The target was peptidyl-prolyl cis-trans isomerase A from Escherichia coli O157:H7.

Target sequence: AKGDPHVLLTTSAGNIELELDKQKAPVSVQNFVDYVNSGFYNNTTFHRVIPGFMIQGGGFTEQMQQKKPNPPIKNEADNGLRNTRGTIAMARTADKDSATSQFFINVADNAFLDHGQRDFGYAVFGKVVKGMDVADKISQVPTHDVGPYQNVPSKPVVILSAKVLP

Starting nanobody, numbered sequentially along the chain: DVQLVESGGGLVQPGGSLRLSCAASGRIPSDSSEGWFRQAPGKEREFIGAIILPGGVTYYALSEKGRFTISRDNSKNTLYLQMNSLRPEDTAVYYCAARPLIPFPELSEFDYWGQGTLVTVSS

In silico complex, binder last:
């Protein structure tokens, strides 16, 4: 919609452009944009990728060291946006209000993540408008385990930069 | 209480085939991933492949090169591993495992593992 921010993720696998839904997910969008503008996502990875499900990133370096995020935000999963293919949502722990920096892009329709299906759900805050083929490719890269972390790309997929577009 | 029980292991000649089964007792969430692993003597546990229960997408470790096929019978709550063109280096204990599909910022806290079934491939 008019006035919705666009963010360009320049990754080692190609570019992904997001359109963020400021009207339906204002807290999640502002949180994401703050991380983008501070440079937090630069040189983080998509550290967990699962074909047929999602690609998840924005929290770890390629050495699998977790960066210290800002405080958590409230969960906006009750905003009416659904976890369909191509949407971006906030990752979180079992505590519904624990989301910080990590996000995931759905590569399938994942209705079980929606508000009220399994639990309070995962807050969708935007969608891919360019580069869904890049997201699909990332989901299918070879993976391995790194200590307790599973589904880690064997060759890191790095978010080289993230920028809000004019 | 959830238990996963593998069966179908045994002695098989090189070039042969074997189908492993993994039956779940108790409640595994239908929005889970289920997979197969193996561990040869003295080696680390090795991922073989998995199925995403919602939608049925399968994926495999690169090393398998199409010899192994994962399938699932949802009515029997049973996961299968079809192994073809078996070689002596496939000798290992084979495990099934299940995990929730959860986009947590950290690893999943819930893994269910079977006790394993031995596959021996020898001439």
């Amino acid at each position: 919609a008019k006035g919705d921010p666009h963010v360009l993720l320049t990754t080692s696998a190609g570019n992904i452009e997001l359109e963020l839904d400021k009207q339906k997910a204002p807290v999640s969008v502002q949180n994401f944009v703050d991380y983008v503008n501070s440079g937090f996502y630069n040189n983080t990875t998509f550290h967990r990728v699962i074909p047929g499900f999602m690609i998840q990133g924005g929290g770890f370096t390629e050495q699998m060291q977790q960066k210290k995020p800002n405080p958590p935000i409230k969960n906006e999963a009750d905003n009416g946006l659904r976890n369909t293919r191509g949407t971006i949502a906030m990752a979180r722990t079992a505590d519904k209000d624990s989301a910080t920096s990590q996000f995931f892009i759905n590569v399938a329709d994942n209705a079980f993540l929606d508000h009220g299906q399994r639990d309070f759900g995962y807050a969708v805050f935007g969608k891919v408008v360019k580069g869904m083929d890049v997201a699909d490719k990332i989901s299918q890269v070879p993976t391995h385990d790194v200590g307790p972390y599973q589904n880690v790309p064997s060759k890191p997929v790095v978010i080289l930069s993230a920028k809000v577009l004019p | 209480d959830v238990q996963l029980v593998e069966s179908g292991g045994g002695l098989v000649q090189p070039g042969g085939s074997l189908r492993l089964s993994c039956a779940a007792s108790g409640r595994i969430p239908s929005d889970s991933s289920e997979g197969w692993f193996r561990q040869a003597p003295g080696k680390e546990r090795e991922f073989i492949g998995a199925i995403i229960l919602p939608g049925g997408v399968t994926y495999y470790a690169l090393s398998e090169k199409g010899r192994f096929t994962i399938s699932r019978d949802n009515s029997k709550n049973t996961l299968y591993l079809q192994m073809n063109s078996l070689r002596p280096e496939d000798t290992a204990v084979y495990y099934c495992a299940a995990r929730p599909l959860i986009p947590f910022p950290e690893l999943s806290e819930f893994d269910y593992w079977g006790q394993g079934t031995l596959v021996t491939v020898s001439s």

None of these binders was made or tested; all structures and binding effects were predicted by computation.

## Design 1: Leu107Pro

Leu107Pro, in the binder's CDR3, gave a predicted gain. Leucine had only grazed target Pro148 and Tyr149, whereas proline rested against both, and the backbone of binder Phe104 gained a hydrogen bond to target Arg48. The compact ring probably fitted this target loop better. This became the working design.

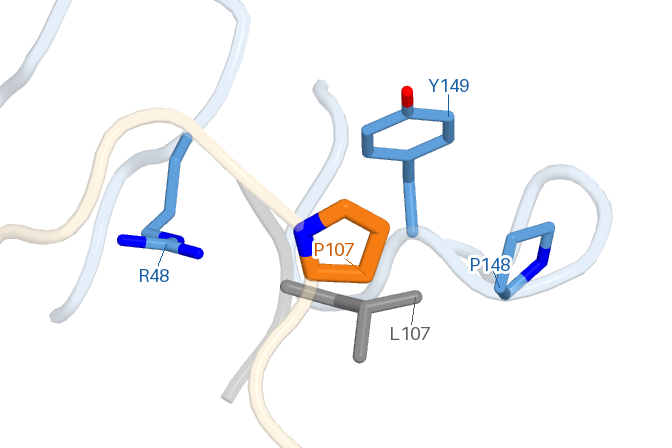
Leu107Pro beside target Arg48, Pro148 and Tyr149, with the old side chain gray, the new one orange and target residues blue. In every panel, a dashed line is a polar contact in that particular model; the discussion ignores those that don't recur across predictions.

## Design 2: Arg99Asn, Pro103Tyr, Pro105Tyr

The CDR3 substitutions Arg99Asn, Pro103Tyr and Pro105Tyr were predicted to be severely damaging. Arg99 had hydrogen-bonded to target Gln150 and Asn151. Pro103 had nestled against target Phe104, Leu113 and Tyr122, and Pro105 against target Arg92, Thr93 and Gln102. Afterward, the binder could not be placed reliably. The tyrosines may have been too bulky, but no substitution could be blamed individually.

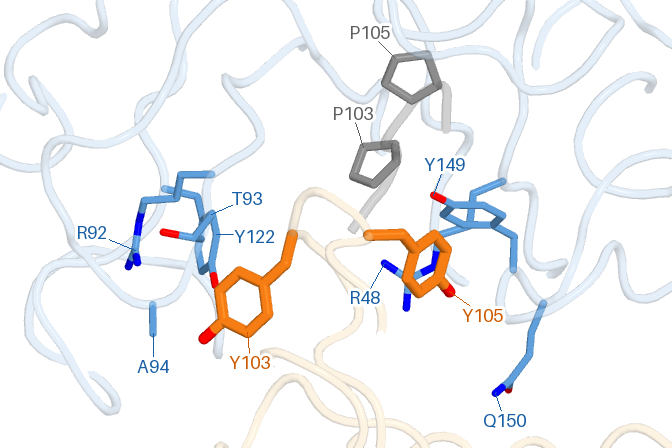
Pro103Tyr and Pro105Tyr near target Arg92, Thr93 and Tyr122, with the old binder overlaid on the new pose.

## Design 3: Asp31Ala

Asp31Ala, in CDR1, was predicted to be tolerated, though it was not adopted. Alanine still touched target Phe112 but lost the aspartate's contacts with target Arg118, including a salt bridge and a backbone hydrogen bond. The charge pair apparently added little, as often happens where water competes for both partners.

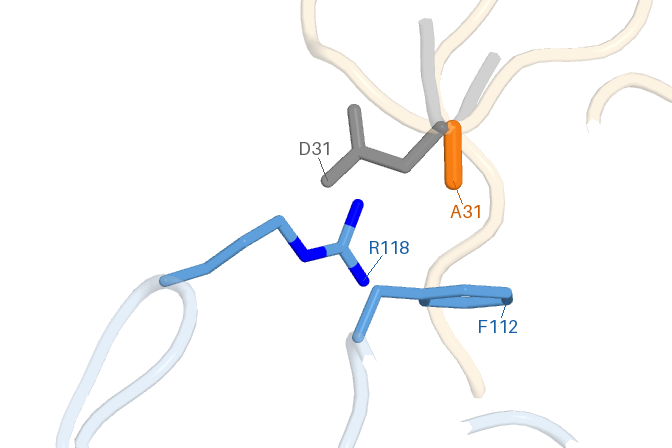
Asp31Ala beside target Phe112 and Arg118.

## Design 4: Ser108Lys

The predicted effect of Ser108Lys, in CDR3, was neutral. Serine had brushed target Arg48, and lysine made similarly faint contact with target Gln150. Neither seemed engaged enough to matter, and serine stayed.

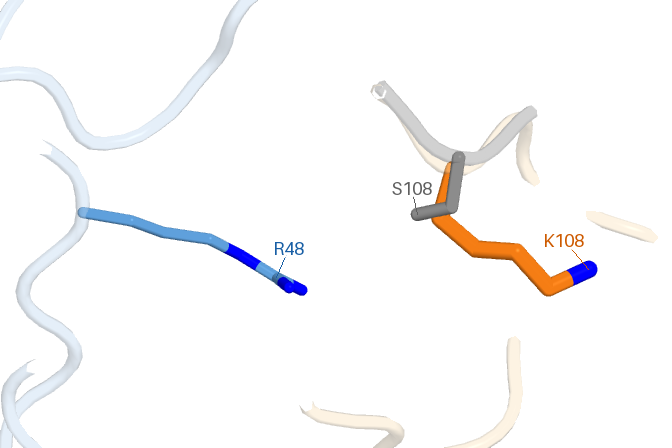
Ser108Lys near target Arg48.

## Design 5: Ile52Lys

Ile52Lys, in CDR2, brought a large predicted loss. The isoleucine had lain against target Ile50, while with lysine no dependable binding arrangement emerged. This lone substitution suggested that the hydrophobic contact mattered, or that a charge was costly to bury there.

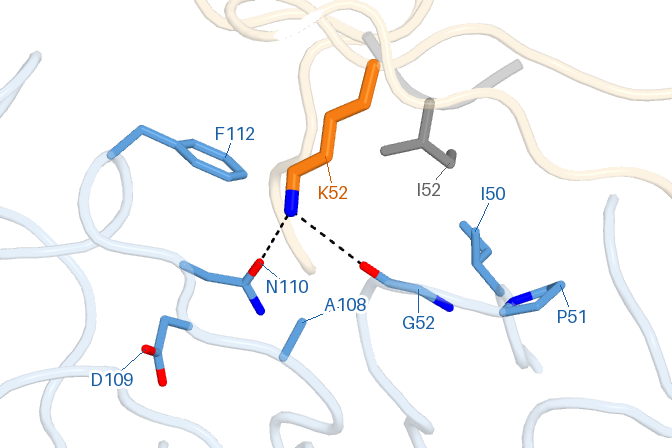
Binder Ile52Lys near target Ile50, Pro51 and Gly52.

## Design 6: Ser108Trp

Ser108Trp was about level with the working design by the score and was not kept. Like serine, tryptophan only skimmed target Arg48. Elsewhere, a hydrogen bond to target Gln102 appeared, while those from binder Arg99 to target Gln150 and binder Phe104 to target Arg48 disappeared. The large ring evidently found no useful surface to cover.

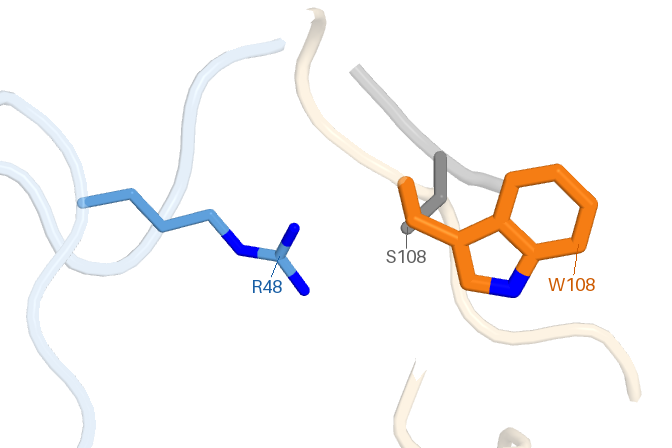
Ser108Trp near target Arg48.

## Design 7: Asp31Tyr, Pro103Leu, Ser108Tyr

Together, Asp31Tyr, Pro103Leu and Ser108Tyr had a strongly negative predicted effect. The binder's placement became too uncertain to assign new contacts. Because positions 31 and 108 had tolerated other substitutions, suspicion fell on Pro103, whose ring may have both shaped CDR3 and fitted the target's hydrophobic pocket. Its effect was not isolated, however.

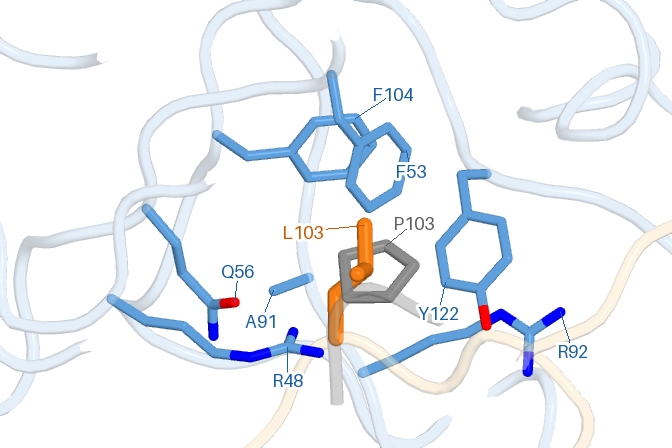
Pro103Leu among target Phe53, Phe104 and Tyr122.

## Design 8: Leu101Lys, Pro105Tyr, Phe110Leu

The CDR3 combination of Leu101Lys, Pro105Tyr and Phe110Leu was far inferior by the score. Lys101 kept leucine's contacts with target Phe53 and Phe112 but exchanged a backbone hydrogen bond to target Arg118 for a bond to Asn110. Tyr105 added hydrogen bonds to target Arg92 and Thr100, and position 110 remained peripheral.

The whole binder shifted, bringing its framework residues Glu44 and Phe47 onto the target and taking its Val57 off target Pro51 and Gly52. A charge beside aromatic rings, or bulk at 105, may have outweighed the new bonds.

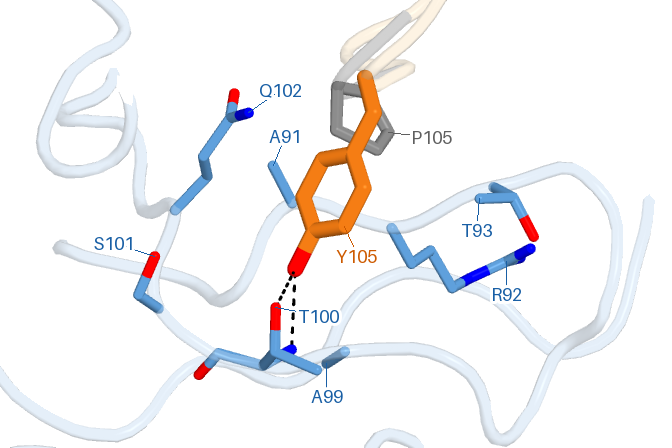
Pro105Tyr beside target Ala91, Arg92, Thr93, Thr100 and Gln102.

## Design 9: Gly55Thr, Phe104Ser, Ser108Val

A large predicted gain followed Gly55Thr in CDR2 with Phe104Ser and Ser108Val in CDR3. Glycine had lacked a steady partner, whereas Thr55 touched target Gly52 and hydrogen-bonded to its backbone. Ser104 kept the backbone bond to target Gln56 but gave up the one to Arg48, along with phenylalanine's contacts with target Arg92, Thr93 and Ala94. Val108 hardly reached the target.

Nearby, binder Pro103 gained a backbone-to-backbone bond with target Arg92, and Pro105 met target Ala91. Threonine may have anchored CDR2 while the smaller serine let CDR3 settle, though their contributions could not be separated. All three substitutions entered the working design.

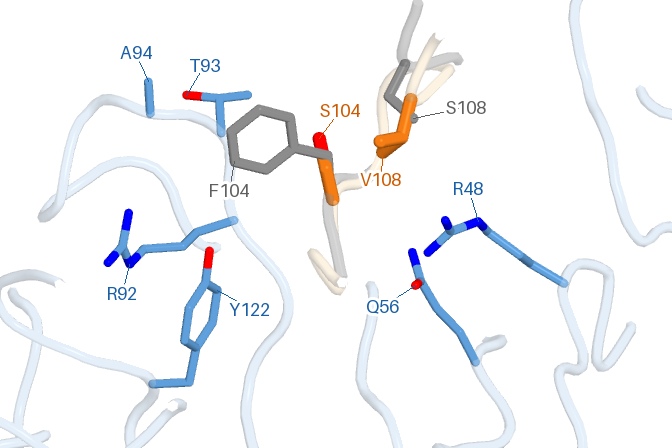
Binder Phe104Ser and Ser108Val with target Arg48, Gln56, Arg92 and Thr93.

## Design 10: Ile102Ser, Glu109Lys, Phe110Trp

Ile102Ser, Glu109Lys and Phe110Trp, all in CDR3, produced a slight predicted loss. Ser102 retained the backbone bond to target Arg48 and added a hydrogen bond to Tyr122, while Trp110 bonded to target Gln150. Lys109 lost glutamate's faint contacts. Binder Pro54 and Leu62 also parted from target Phe112 and Pro142, respectively, which may have offset the polar additions.

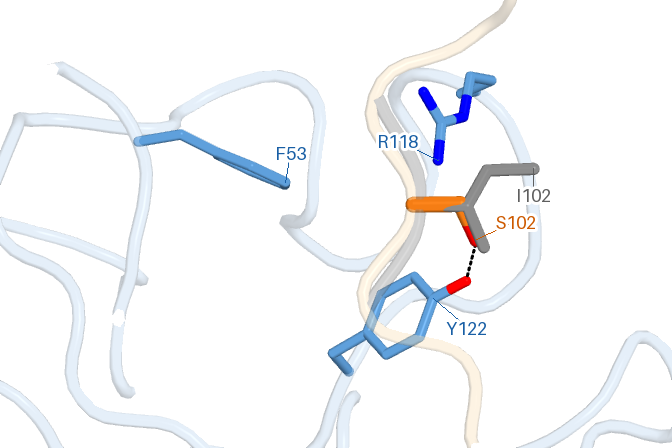
Ile102Ser near target Phe53, Arg118 and Tyr122.

## Design 11: Leu101Met, Pro105Gln, Glu109Asn

Leu101Met, Pro105Gln and Glu109Asn were predicted to be highly damaging. Met101 preserved leucine's contacts and also reached target Ile50, and Asn109 stayed marginal. Gln105 formed hydrogen bonds with target Ala91, Arg92, Ser98 and Thr100. However, binder Thr55 and Tyr59 lost their bonds to target Gly52 and Asn151. Accommodating a longer residue at 105 may have disturbed CDR2, echoing design 8.

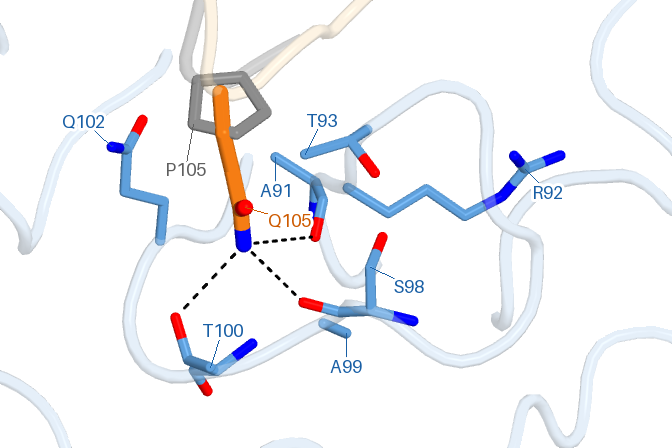
Pro105Gln among target Ala91, Arg92, Ser98 and Thr100.

## Design 12: Pro107Val

Pro107Val left predicted binding essentially unchanged. Valine covered target Pro148 and Tyr149 as proline had, and binder Ser104 gained a hydrogen bond to the backbone of target Arg92. A compact nonpolar side chain thus seemed sufficient, even without a ring. The working design retained proline.

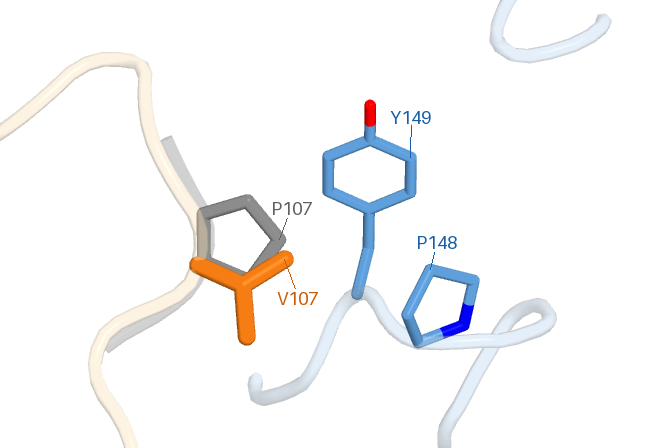
Pro107Val beside target Pro148 and Tyr149.

## Design 13: Arg99Lys, Ile102Ser, Pro105Thr

Arg99Lys, Ile102Ser and Pro105Thr were predicted to be tolerated together and were not carried forward. Like arginine, Lys99 sat near the positive charge of target Arg48 and bonded to Gln150, but it lost the bond to Asn151. Ser102 again bonded to target Tyr122. Thr105, which has the backbone NH that proline lacks, paired with the backbone of target Arg92 as binder Pro103 let go. These exchanges may have roughly cancelled.

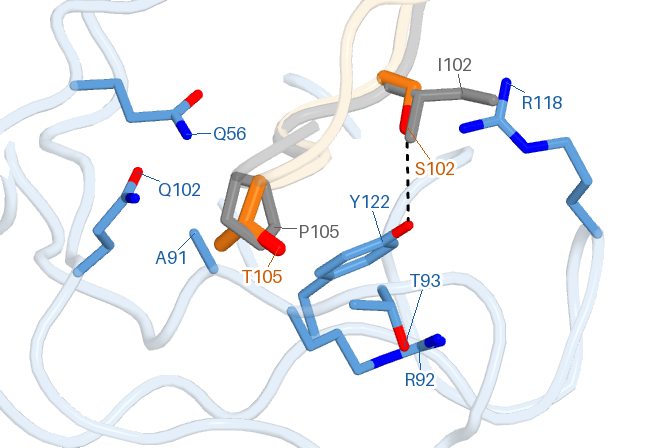
Pro105Thr and Ile102Ser with target Ala91, Arg92, Gln102 and Tyr122.

## Design 14: Ser30Asp, Pro105Thr, Phe110Trp

With Ser30Asp, Pro105Thr and Phe110Trp, the binder was slightly superior by the score. Thr105 again took over the backbone bond to target Arg92, and it touched target Ala91, Arg92 and Gln102 while leaving Thr93. Position 30, in CDR1, had no lasting contact before or after, and Trp110, like phenylalanine, only grazed target Gln150. The visible change centered on 105, but the contacts did not establish the source of the gain. This became the working design.

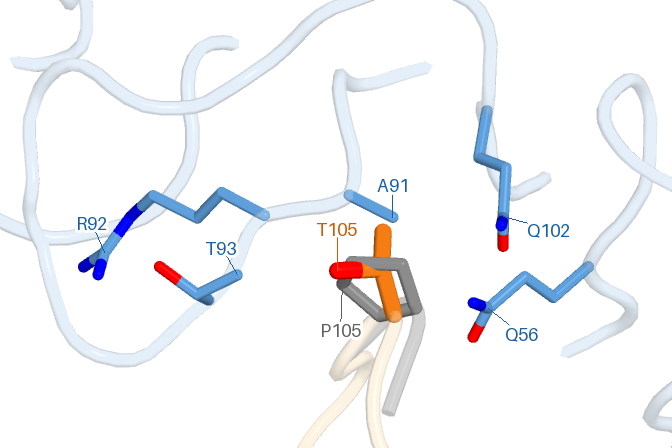
Pro105Thr beside target Ala91, Arg92, Thr93 and Gln102.

## Design 15: Glu106Arg

Glu106Arg, in CDR3, gave neither a clear predicted gain nor a loss. Arginine loosened glutamate's contact with target Thr93, while binder Pro103 recovered its backbone bond to target Arg92. Charge seemed unimportant here, and glutamate stayed.

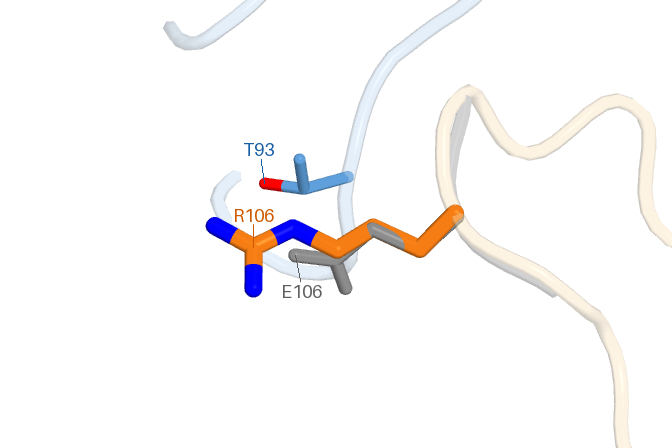
Glu106Arg beside target Thr93.

## Design 16: Ile102Thr, Ser104Leu, Thr105Pro

The predicted effect of Ile102Thr, Ser104Leu and Thr105Pro was negative. Thr102 added a hydrogen bond to target Tyr122, and Leu104 reached target Thr93 as binder Glu106 lost it. Restoring Pro105 traded the backbone pairing with target Arg92 for a bond to target Gln102. That trade, or renewed bulk at 104, could have explained the loss.

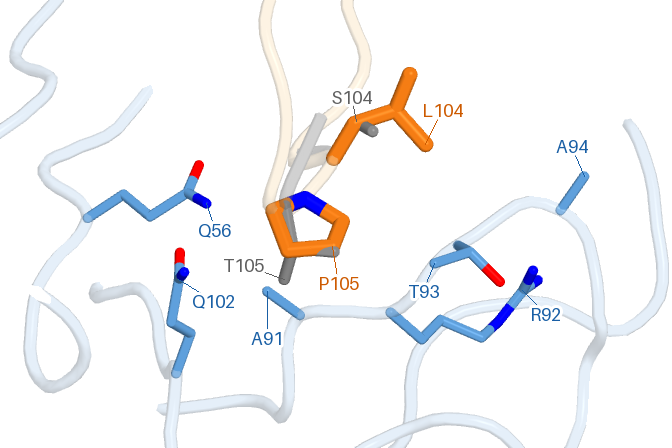
Thr105Pro and Ser104Leu with target Gln56, Arg92, Thr93 and Gln102.

## The resulting binder

Design 14 was the best overall, with a large predicted gain over the start and a confidently modelled interface. It carried Ser30Asp, Gly55Thr, Phe104Ser, Pro105Thr, Leu107Pro, Ser108Val and Phe110Trp.

Final sequence: DVQLVESGGGLVQPGGSLRLSCAASGRIPDDSSEGWFRQAPGKEREFIGAIILPTGVTYYALSEKGRFTISRDNSKNTLYLQMNSLRPEDTAVYYCAARPLIPSTEPVEWDYWGQGTLVTVSS

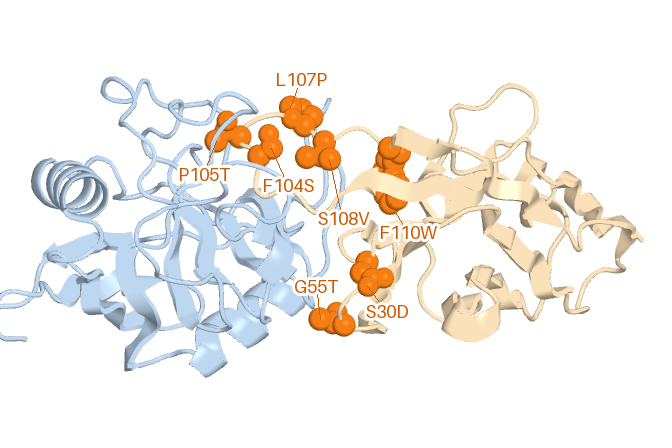
The final complex, with the target pale blue, the binder pale orange and side chains that differ from the start as orange spheres.

## What the predictions favored

In CDR3, the predictions favored Leu101 against target Phe53 and Phe112, Pro103 against target Phe104, Leu113 and Tyr122, and proline or valine at 107 against target Pro148 and Tyr149. Backbone bonds from binder positions 102, 104 and 105 held target Arg48, Gln56 and Arg92. Small side chains appeared preferable at 104 (serine) and 105 (threonine or proline), on evidence from combined substitutions only.

In CDR2, the favored arrangement placed hydrophobic Ile52 on target Ile50, with Thr55 and Tyr59 hydrogen-bonding to target Gly52 and Asn151. Binder positions 31, 106 and 108 were more permissive.

The predictions argued directly against lysine at binder position 52 and, less directly, against replacing Pro103, charging position 101, or placing tyrosine or glutamine at 105. Extra hydrogen bonds from CDR3 brought no predicted benefit in designs that also loosened CDR2's hold on the target.